A minibinder on the sheet face of PhnG

The surface covered by this 65-residue minibinder was a β-sheet face of the Paenibacillus phosphonate C-P lyase system protein PhnG, along with parts of the neighboring helices. The binder's first strand paired with a target strand, and its other strands lay across the sheet. All structures and outcomes here reflect a computed view of the interface, not laboratory measurements.

Target sequence: MSEKMSSRMQEYTVVLSELKMEDLMPWGNHIVQLGRVEEVNEPALGLVMMRAQESVQRHVFNVGELLISESTLAVDGVVGFGMVMGNALDKARIIAMIDAVHHNVELKWNDFREQFRIWMVQKEKELQERRQAEFEWIARTKVGVATIPVQ

Starting binder: RLTFTAEYRRIGGPRDTPVRAYPDDDDDDDDDDDDVRLRLNLVKVDPNGRILRRFRLAVTVPLPR

Predicted structure:
């Protein structure tokens, strides 16, 4: 039962992490209006340390440090978690609310989940179109830039 | 060919659910491009090690030449 909504939420996280706050904020506002949101833990920041090893020369090197924002909260007593790239605690909070709603089986959230699913289909399509245009536009030589446009 | 690993560490956080980090090696994107696109899995686990949530984040990392 909840595995379907949980699996769907897992698939959403890639798309949600690439969306801007202005795209996400209306959904957070809907949840606050419809439900009761409570913080469970203080928001947190973390670092992902990434390393790579080249198979030919077997050298290990650091490829970067990625800042992660985390949020843990509850909506109508159901815990939700949010994790996103960057110093984006507000975004992590909205994603945590969405996560909580998608793990809540109450019928009151059915319309929200269906509307959100439809909206996410459109956003995923928009992101794929943007990446195709960006691929055609961006020369491979990038001057010290992280390439995915996020808030 | 490149093989990626990742480790997650919270910054000054008091008491949060443990998190494990690992790249999604199924992409096998080690064809020596300047940038690598990969999926980063962040997995929240309970104190017994049971998976509570999995987050997949798209990451582009530049590689030195």
């Amino acid at each position: 039962m909840s595995e379907k909504m949980s699996s769907r939420m897992q698939e959403y996280t890639v798309v949600l992490s690439e969306l801007k706050m202005e795209d996400l904020m209306p959904w957070g506002n809907h949840i606050v209006q419809l439900g009761r949101v409570e913080e469970v833990n203080e928001p947190a920041l973390g670092l992902v340390m990434m390393r790579a090893q080249e198979s030919v020369q077997r050298h290990v090197f650091n490829v970067g440090e990625l800042l992660i924002s985390e949020s843990t909260l509850a909506v109508d007593g159901v815990v939700g978690f949010g994790m996103v790239m960057g110093n984006a605690l507000d975004k992590a909070r909205i994603i945590a609310m969405i996560d909580a709603v998608h793990h809540n089986v109450e019928l009151k959230w059915n319309d929200f989940r269906e509307q959100f699913r439809i909206w996410m289909v459109q956003k995923e399509k928009e992101l794929q179109e943007r990446r195709q245009a960006e691929f055609e536009w961006i020369a491979r030589t990038k001057v010290g830039v992280a390439t995915i446009p996020v808030q | 060919r490149l093989t990626f690993t990742a480790e997650y560490r919270r910054i000054g956080g008091p008491r949060d659910t443990p998190v494990r980090a690992y790249p999604d090696d199924d992409d096998d994107d080690d064809d020596d491009d300047d940038d690598v696109r990969l999926r980063l899995n962040l997995v929240k686990v309970d104190p017994n090690g049971r998976i509570l949530r999995r987050f997949r984040l798209a990451v582009t990392v530049p590689l030195p030449r």

Every swap was made in the binder. Each mutant was compared with the reference, the best design so far, initially the starting binder.

Consider Arg15→Phe. Relative to the reference, predicted affinity was neither raised nor lowered. The loop arginine had no lasting contact, whereas the ring rested against target Asn41, Ala44 and Glu70. This partly polar patch may have offered an aromatic group little reward.

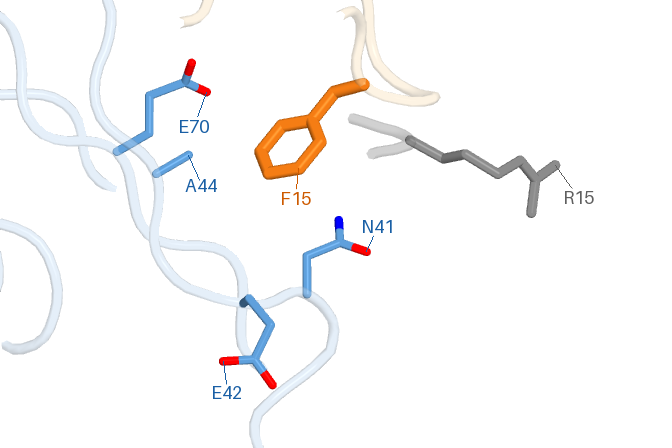
Arg15→Phe near target Asn41, Glu42, Ala44 and Glu70, with the old side chain gray, the new one orange and target residues blue. Dashes in these pictures mark polar contacts in a single prediction; only those that persist from model to model count as bonds in the text.

Here Asp16→Pro kept predicted binding steady. The loop aspartate had sat near the like charge of target Glu70. Proline removed that pairing and formed no stable contact, suggesting that any repulsion had been mild.

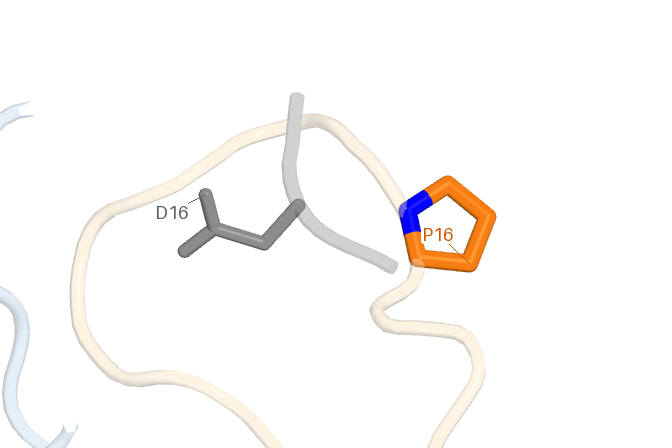
Asp16→Pro, with no target residue close enough to be drawn.

Our model suggested that Arg1→Gly did not affect recognition of the target. The terminal residue kept its backbone hydrogen bond to target Ser55 and added another. Neither required an arginine side chain.

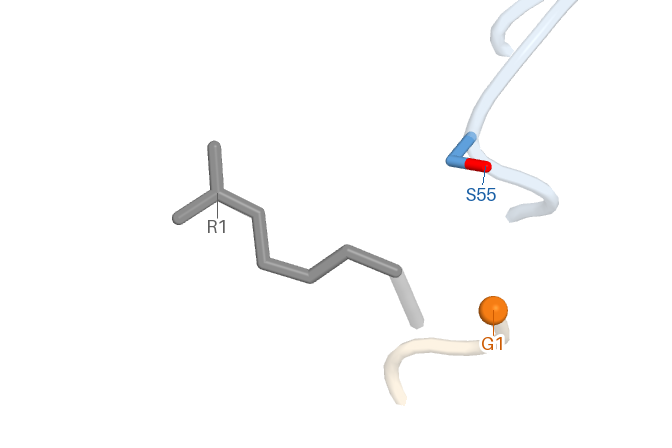
Arg1→Gly beside target Ser55.

Our calculations indicated that Arg37→Lys was neutral toward complex formation. The third-strand arginine had lain close to target Arg131. Lysine, still positive, no longer stayed near it, but brought no favorable contact in exchange.

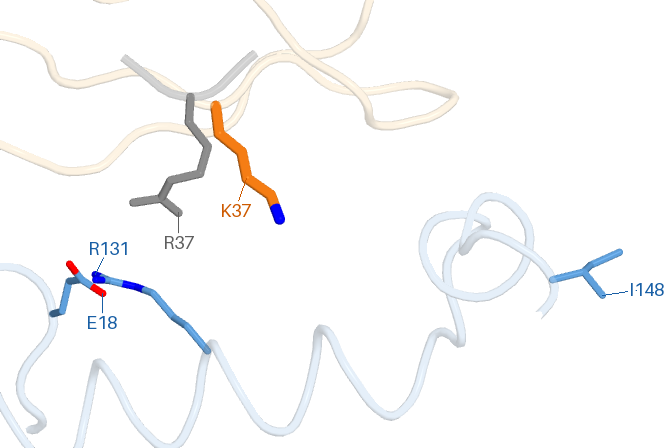
Arg37→Lys with target Glu18, Arg131 and Ile148.

With Asp35→Leu, predicted affinity stayed about level. Neither residue at this third-strand position engaged the target consistently, so the added hydrophobic surface apparently found no partner.

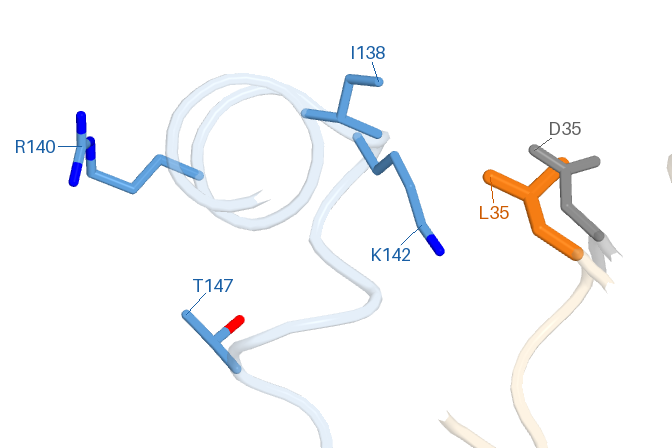
Asp35→Leu with target Ile138, Arg140, Lys142 and Thr147.

Here Pro14→Gly left modelled binding much as it was. Glycine allows a loop far more freedom than proline, but neither residue held a contact with the target.

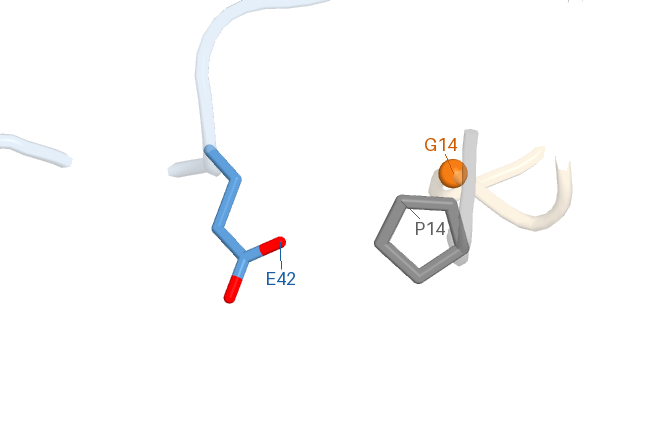
Pro14→Gly near target Glu42.

Our model suggested that Thr5→Asp made little difference to recognition. This first-strand position hydrogen-bonded to target Arg51 through the backbone in both designs, and the new acid formed no salt bridge with it. Binder Tyr8 lost its packing against target Glu70 without evident cost.

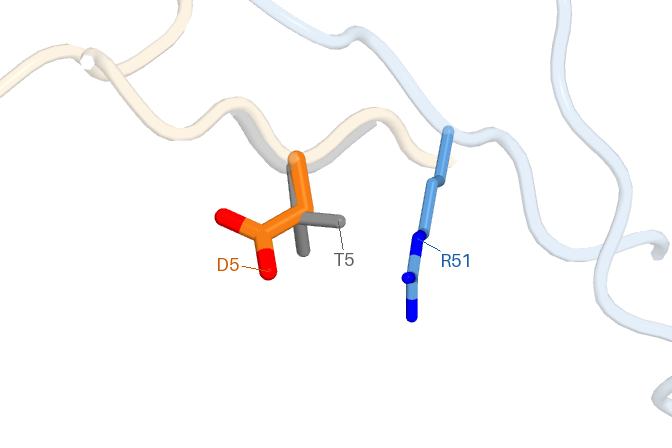
Thr5→Asp beside target Arg51.

Our calculations indicated that Phe4→Gln disfavored complex formation. The first-strand phenylalanine had covered target Met50, Ala52 and Val63, while glutamine only grazed Met50 and Arg51. A polar amide was probably a poor cover for this nonpolar patch. New contacts from binder Asp16 to target Asn41 and binder Arg37 to target Arg131 did not compensate.

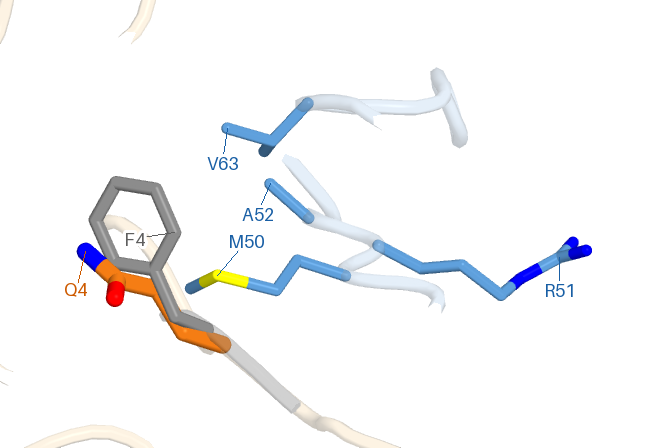
Phe4→Gln among target Met50, Arg51, Ala52 and Val63.

Consider Ile11→Leu with Asp16→Ser. Predicted affinity remained close to that of the reference. Leucine preserved the loop's backbone bond to target Leu45 and its fit against Leu45, Gly46 and Leu47. Serine removed the negative charge near target Glu70, and binder Arg10 reached target Ala44, without a net benefit.

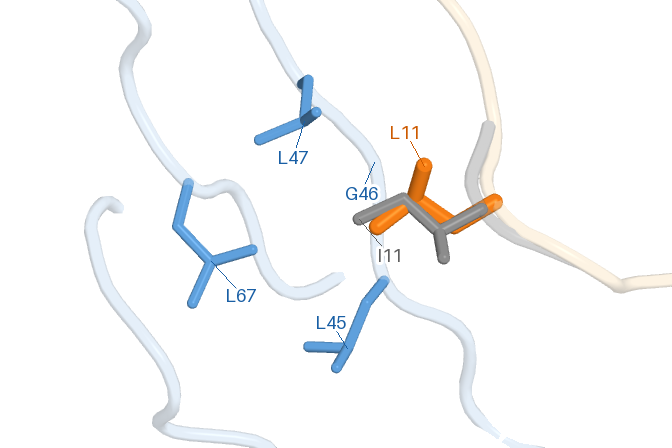
Ile11→Leu with target Leu45, Gly46, Leu47 and Leu67.

Here Asp34→Gly held predicted binding steady. This loop position had no persistent contact before or after, so its charge seemed dispensable.

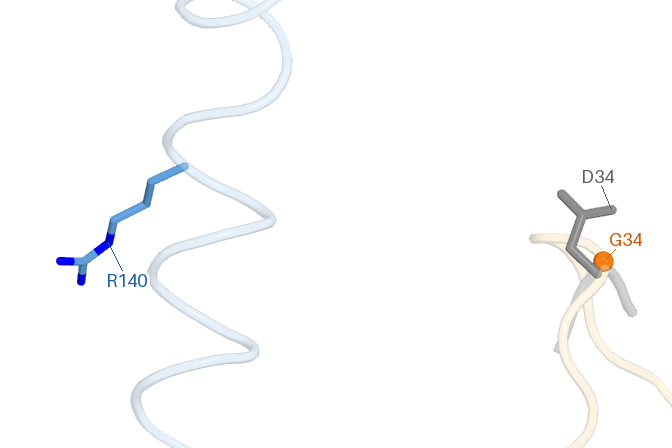
Asp34→Gly near target Arg140.

Our model suggested that Tyr8→Arg severely hindered recognition. From the first strand, tyrosine had lain across target Gly46, Leu47, Val48, Ile68, Glu70 and Met83 while hydrogen-bonding to Glu70. Arginine made only a salt bridge with Glu70. The binder shifted, and its Ile11 lost both the backbone bond and the packing with target Leu45. A charge pair apparently could not replace a ring seated on this largely hydrophobic floor.

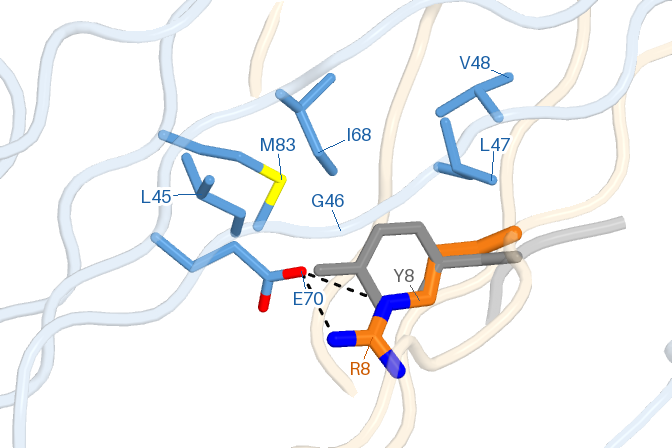
Tyr8→Arg among target Gly46, Leu47, Val48, Ile68, Glu70 and Met83.

Our calculations indicated that Arg53→Leu with Arg56→Thr disfavored the complex. On the fourth strand, Arg53 had formed a salt bridge with target Asp99, hydrogen-bonded to the Val79 backbone and leaned on Phe81 and His103. Leucine touched only Phe81 and Met83. Arg56 had made backbone hydrogen bonds to target Thr13 and Val14, whereas threonine merely brushed Val14. Either loss could have mattered, and the two were not separated.

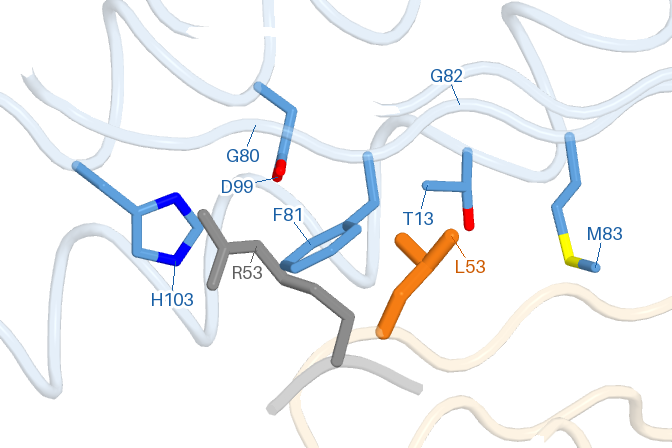
Arg53→Leu with target Phe81, Met83, Asp99 and His103.

Consider Arg10→Tyr with Leu42→Ser. Predicted affinity fell sharply, and the binder could not be placed reliably on the target. In the reference, first-strand Arg10 formed a salt bridge with target Glu70, and third-strand Leu42 rested on target Ile68 and Met83. Losing the charge, the hydrophobic bulk or both could have been responsible.

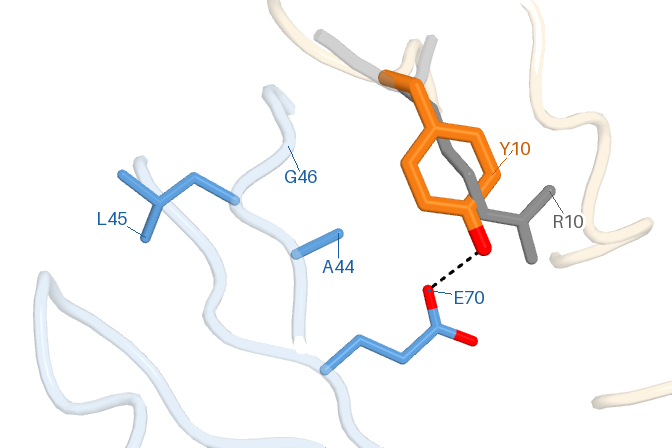
Arg10→Tyr with target Ala44, Leu45, Gly46 and Glu70.

Here Leu2→Trp with Thr17→Phe raised predicted binding. Near the start of the first strand, leucine had touched target Glu54 and Phe61, and the broader indole extended over Ala52 and Gln53 as well. In the loop, threonine had scarcely reached target Phe81, while phenylalanine settled against it. Better coverage by the rings plausibly outweighed contacts lost elsewhere with target Val14, Leu47 and Val84, though neither swap could be credited alone. Both were carried into the new reference.

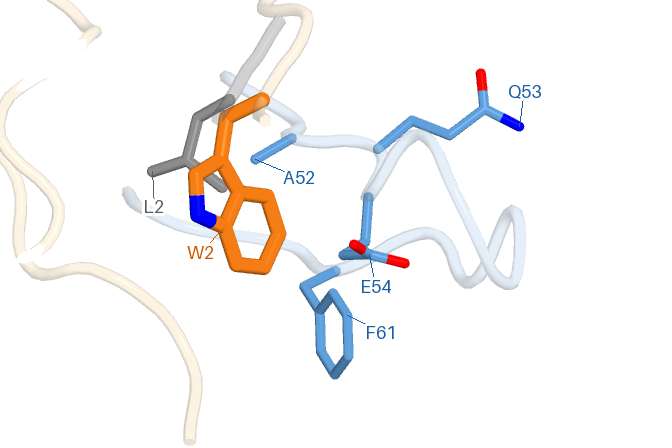
Leu2→Trp with target Ala52, Gln53, Glu54 and Phe61.

Our model suggested that Ile11→Leu, now on its own, did not affect recognition. Isoleucine in this reference touched only target Leu45. Leucine kept that contact and the backbone bond while also reaching Gly46 and Leu47, yet the two isomers seemed interchangeable.

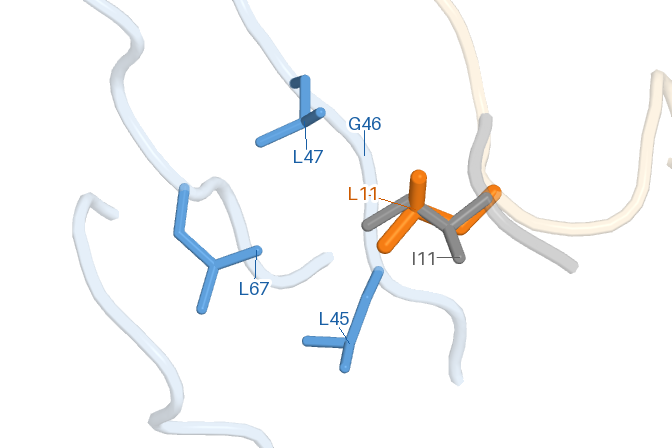
Ile11→Leu beside target Leu45, Gly46, Leu47 and Leu67.

Our calculations indicated that Arg1→Gly was neutral on this reference. Glycine again added a backbone hydrogen bond to target Ser55. Binder Ile11 regained target Leu47 and binder Arg39 regained target Val14, with no clear effect.

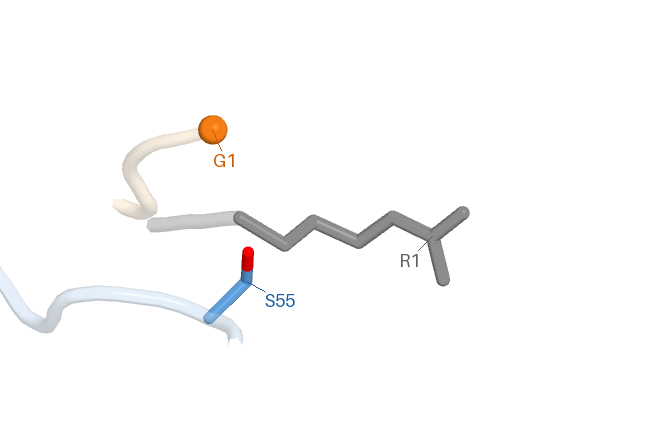
Arg1→Gly next to target Ser55.

Consider Leu57→Phe. Relative to the reference, predicted affinity was raised. The fourth-strand leucine had been touching only target Met85, whereas phenylalanine spanned Ile68, Met83, Val84 and Met85. The larger, flat side chain probably filled this hydrophobic area more completely. Binder Leu40 also traded target Val48 for Met50. This mutant became the reference.

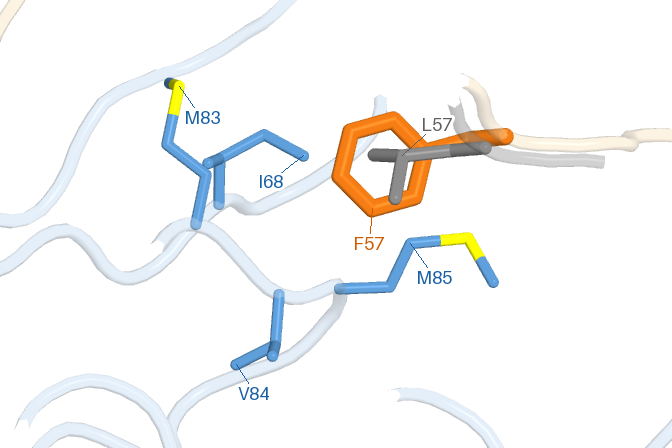
Leu57→Phe among target Ile68, Met83, Val84 and Met85.

Here Ala6→Arg with Phe57→Trp lowered predicted binding. First-strand position 6 only skimmed target Val48, Met49 and Met50 with either side chain, and tryptophan touched the same residues as phenylalanine. The contacts did not explain the decline. An oversized indole or a charge beside nonpolar residues was a possible cause, but neither was tested alone.

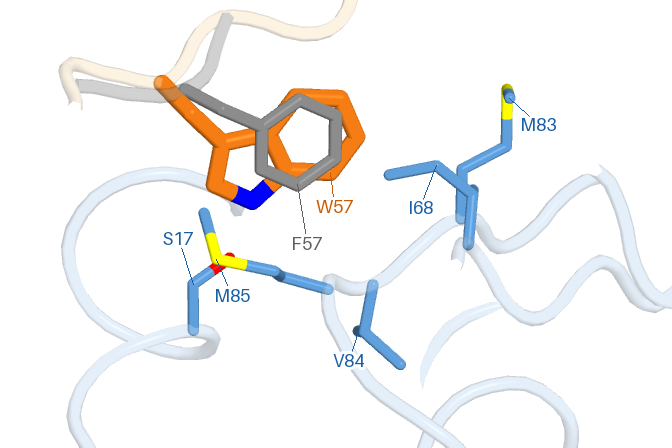
Phe57→Trp with target Ser17, Ile68, Met83, Val84 and Met85.

Our model suggested that Arg1→Gly left recognition by this reference unchanged. Arginine already made the same backbone bonds to target Ser55 as glycine. Binder Leu40 returned from target Met50 to Val48, and binder Phe57 drew away from target Ile68, at no apparent cost.

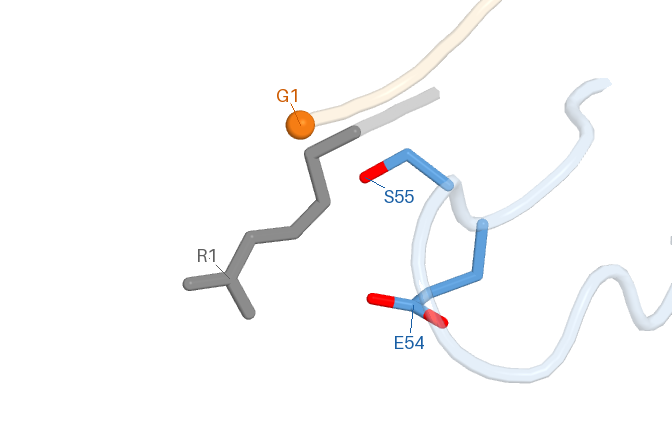
Arg1→Gly with target Glu54 and Ser55.

The best design overall carried Leu2→Trp, Thr17→Phe and Leu57→Phe. It was predicted to bind better than the starting binder, with a confidently modelled interface.

Final binder: RWTFTAEYRRIGGPRDFPVRAYPDDDDDDDDDDDDVRLRLNLVKVDPNGRILRRFRFAVTVPLPR

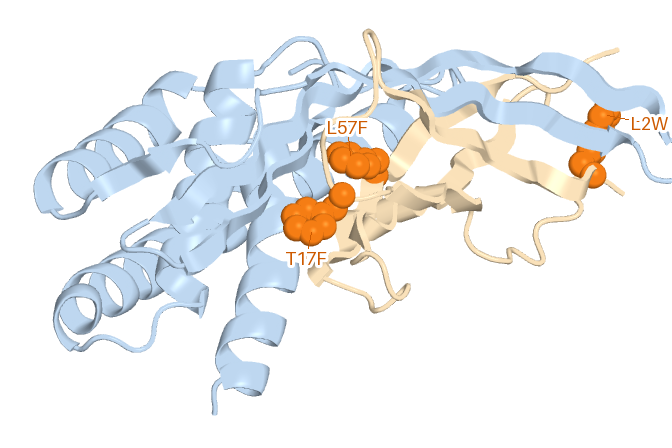
The final complex, with the target pale blue, the binder pale orange and side chains that differ from the start as orange spheres.

The predictions favored a binder that paired its first strand with the target's backbone from Leu45 to Ser55 and covered the adjoining sheet with large nonpolar side chains. The clearest single-position evidence was for binder Tyr8 over target Val48, Ile68 and Met83, with a hydrogen bond to Glu70; binder Phe4 near target Ala52; and binder Phe57 over target Met83 to Met85. Binder Trp2 against target Phe61 and binder Phe17 against target Phe81 were favored as a pair.

Paired swaps also argued, less directly, for keeping binder Leu42 hydrophobic, retaining Arg56, and leaving binder Arg10 and Arg53 opposite target Glu70 and Asp99. The predictions advised against replacing the rings at binder positions 4 and 8 with polar or charged groups, and against combining Trp57 with Arg6. Little was gained at binder positions that worked through the backbone, such as 1 and 5, or that had little lasting contact, such as 14, 15, 34, 35 and 37.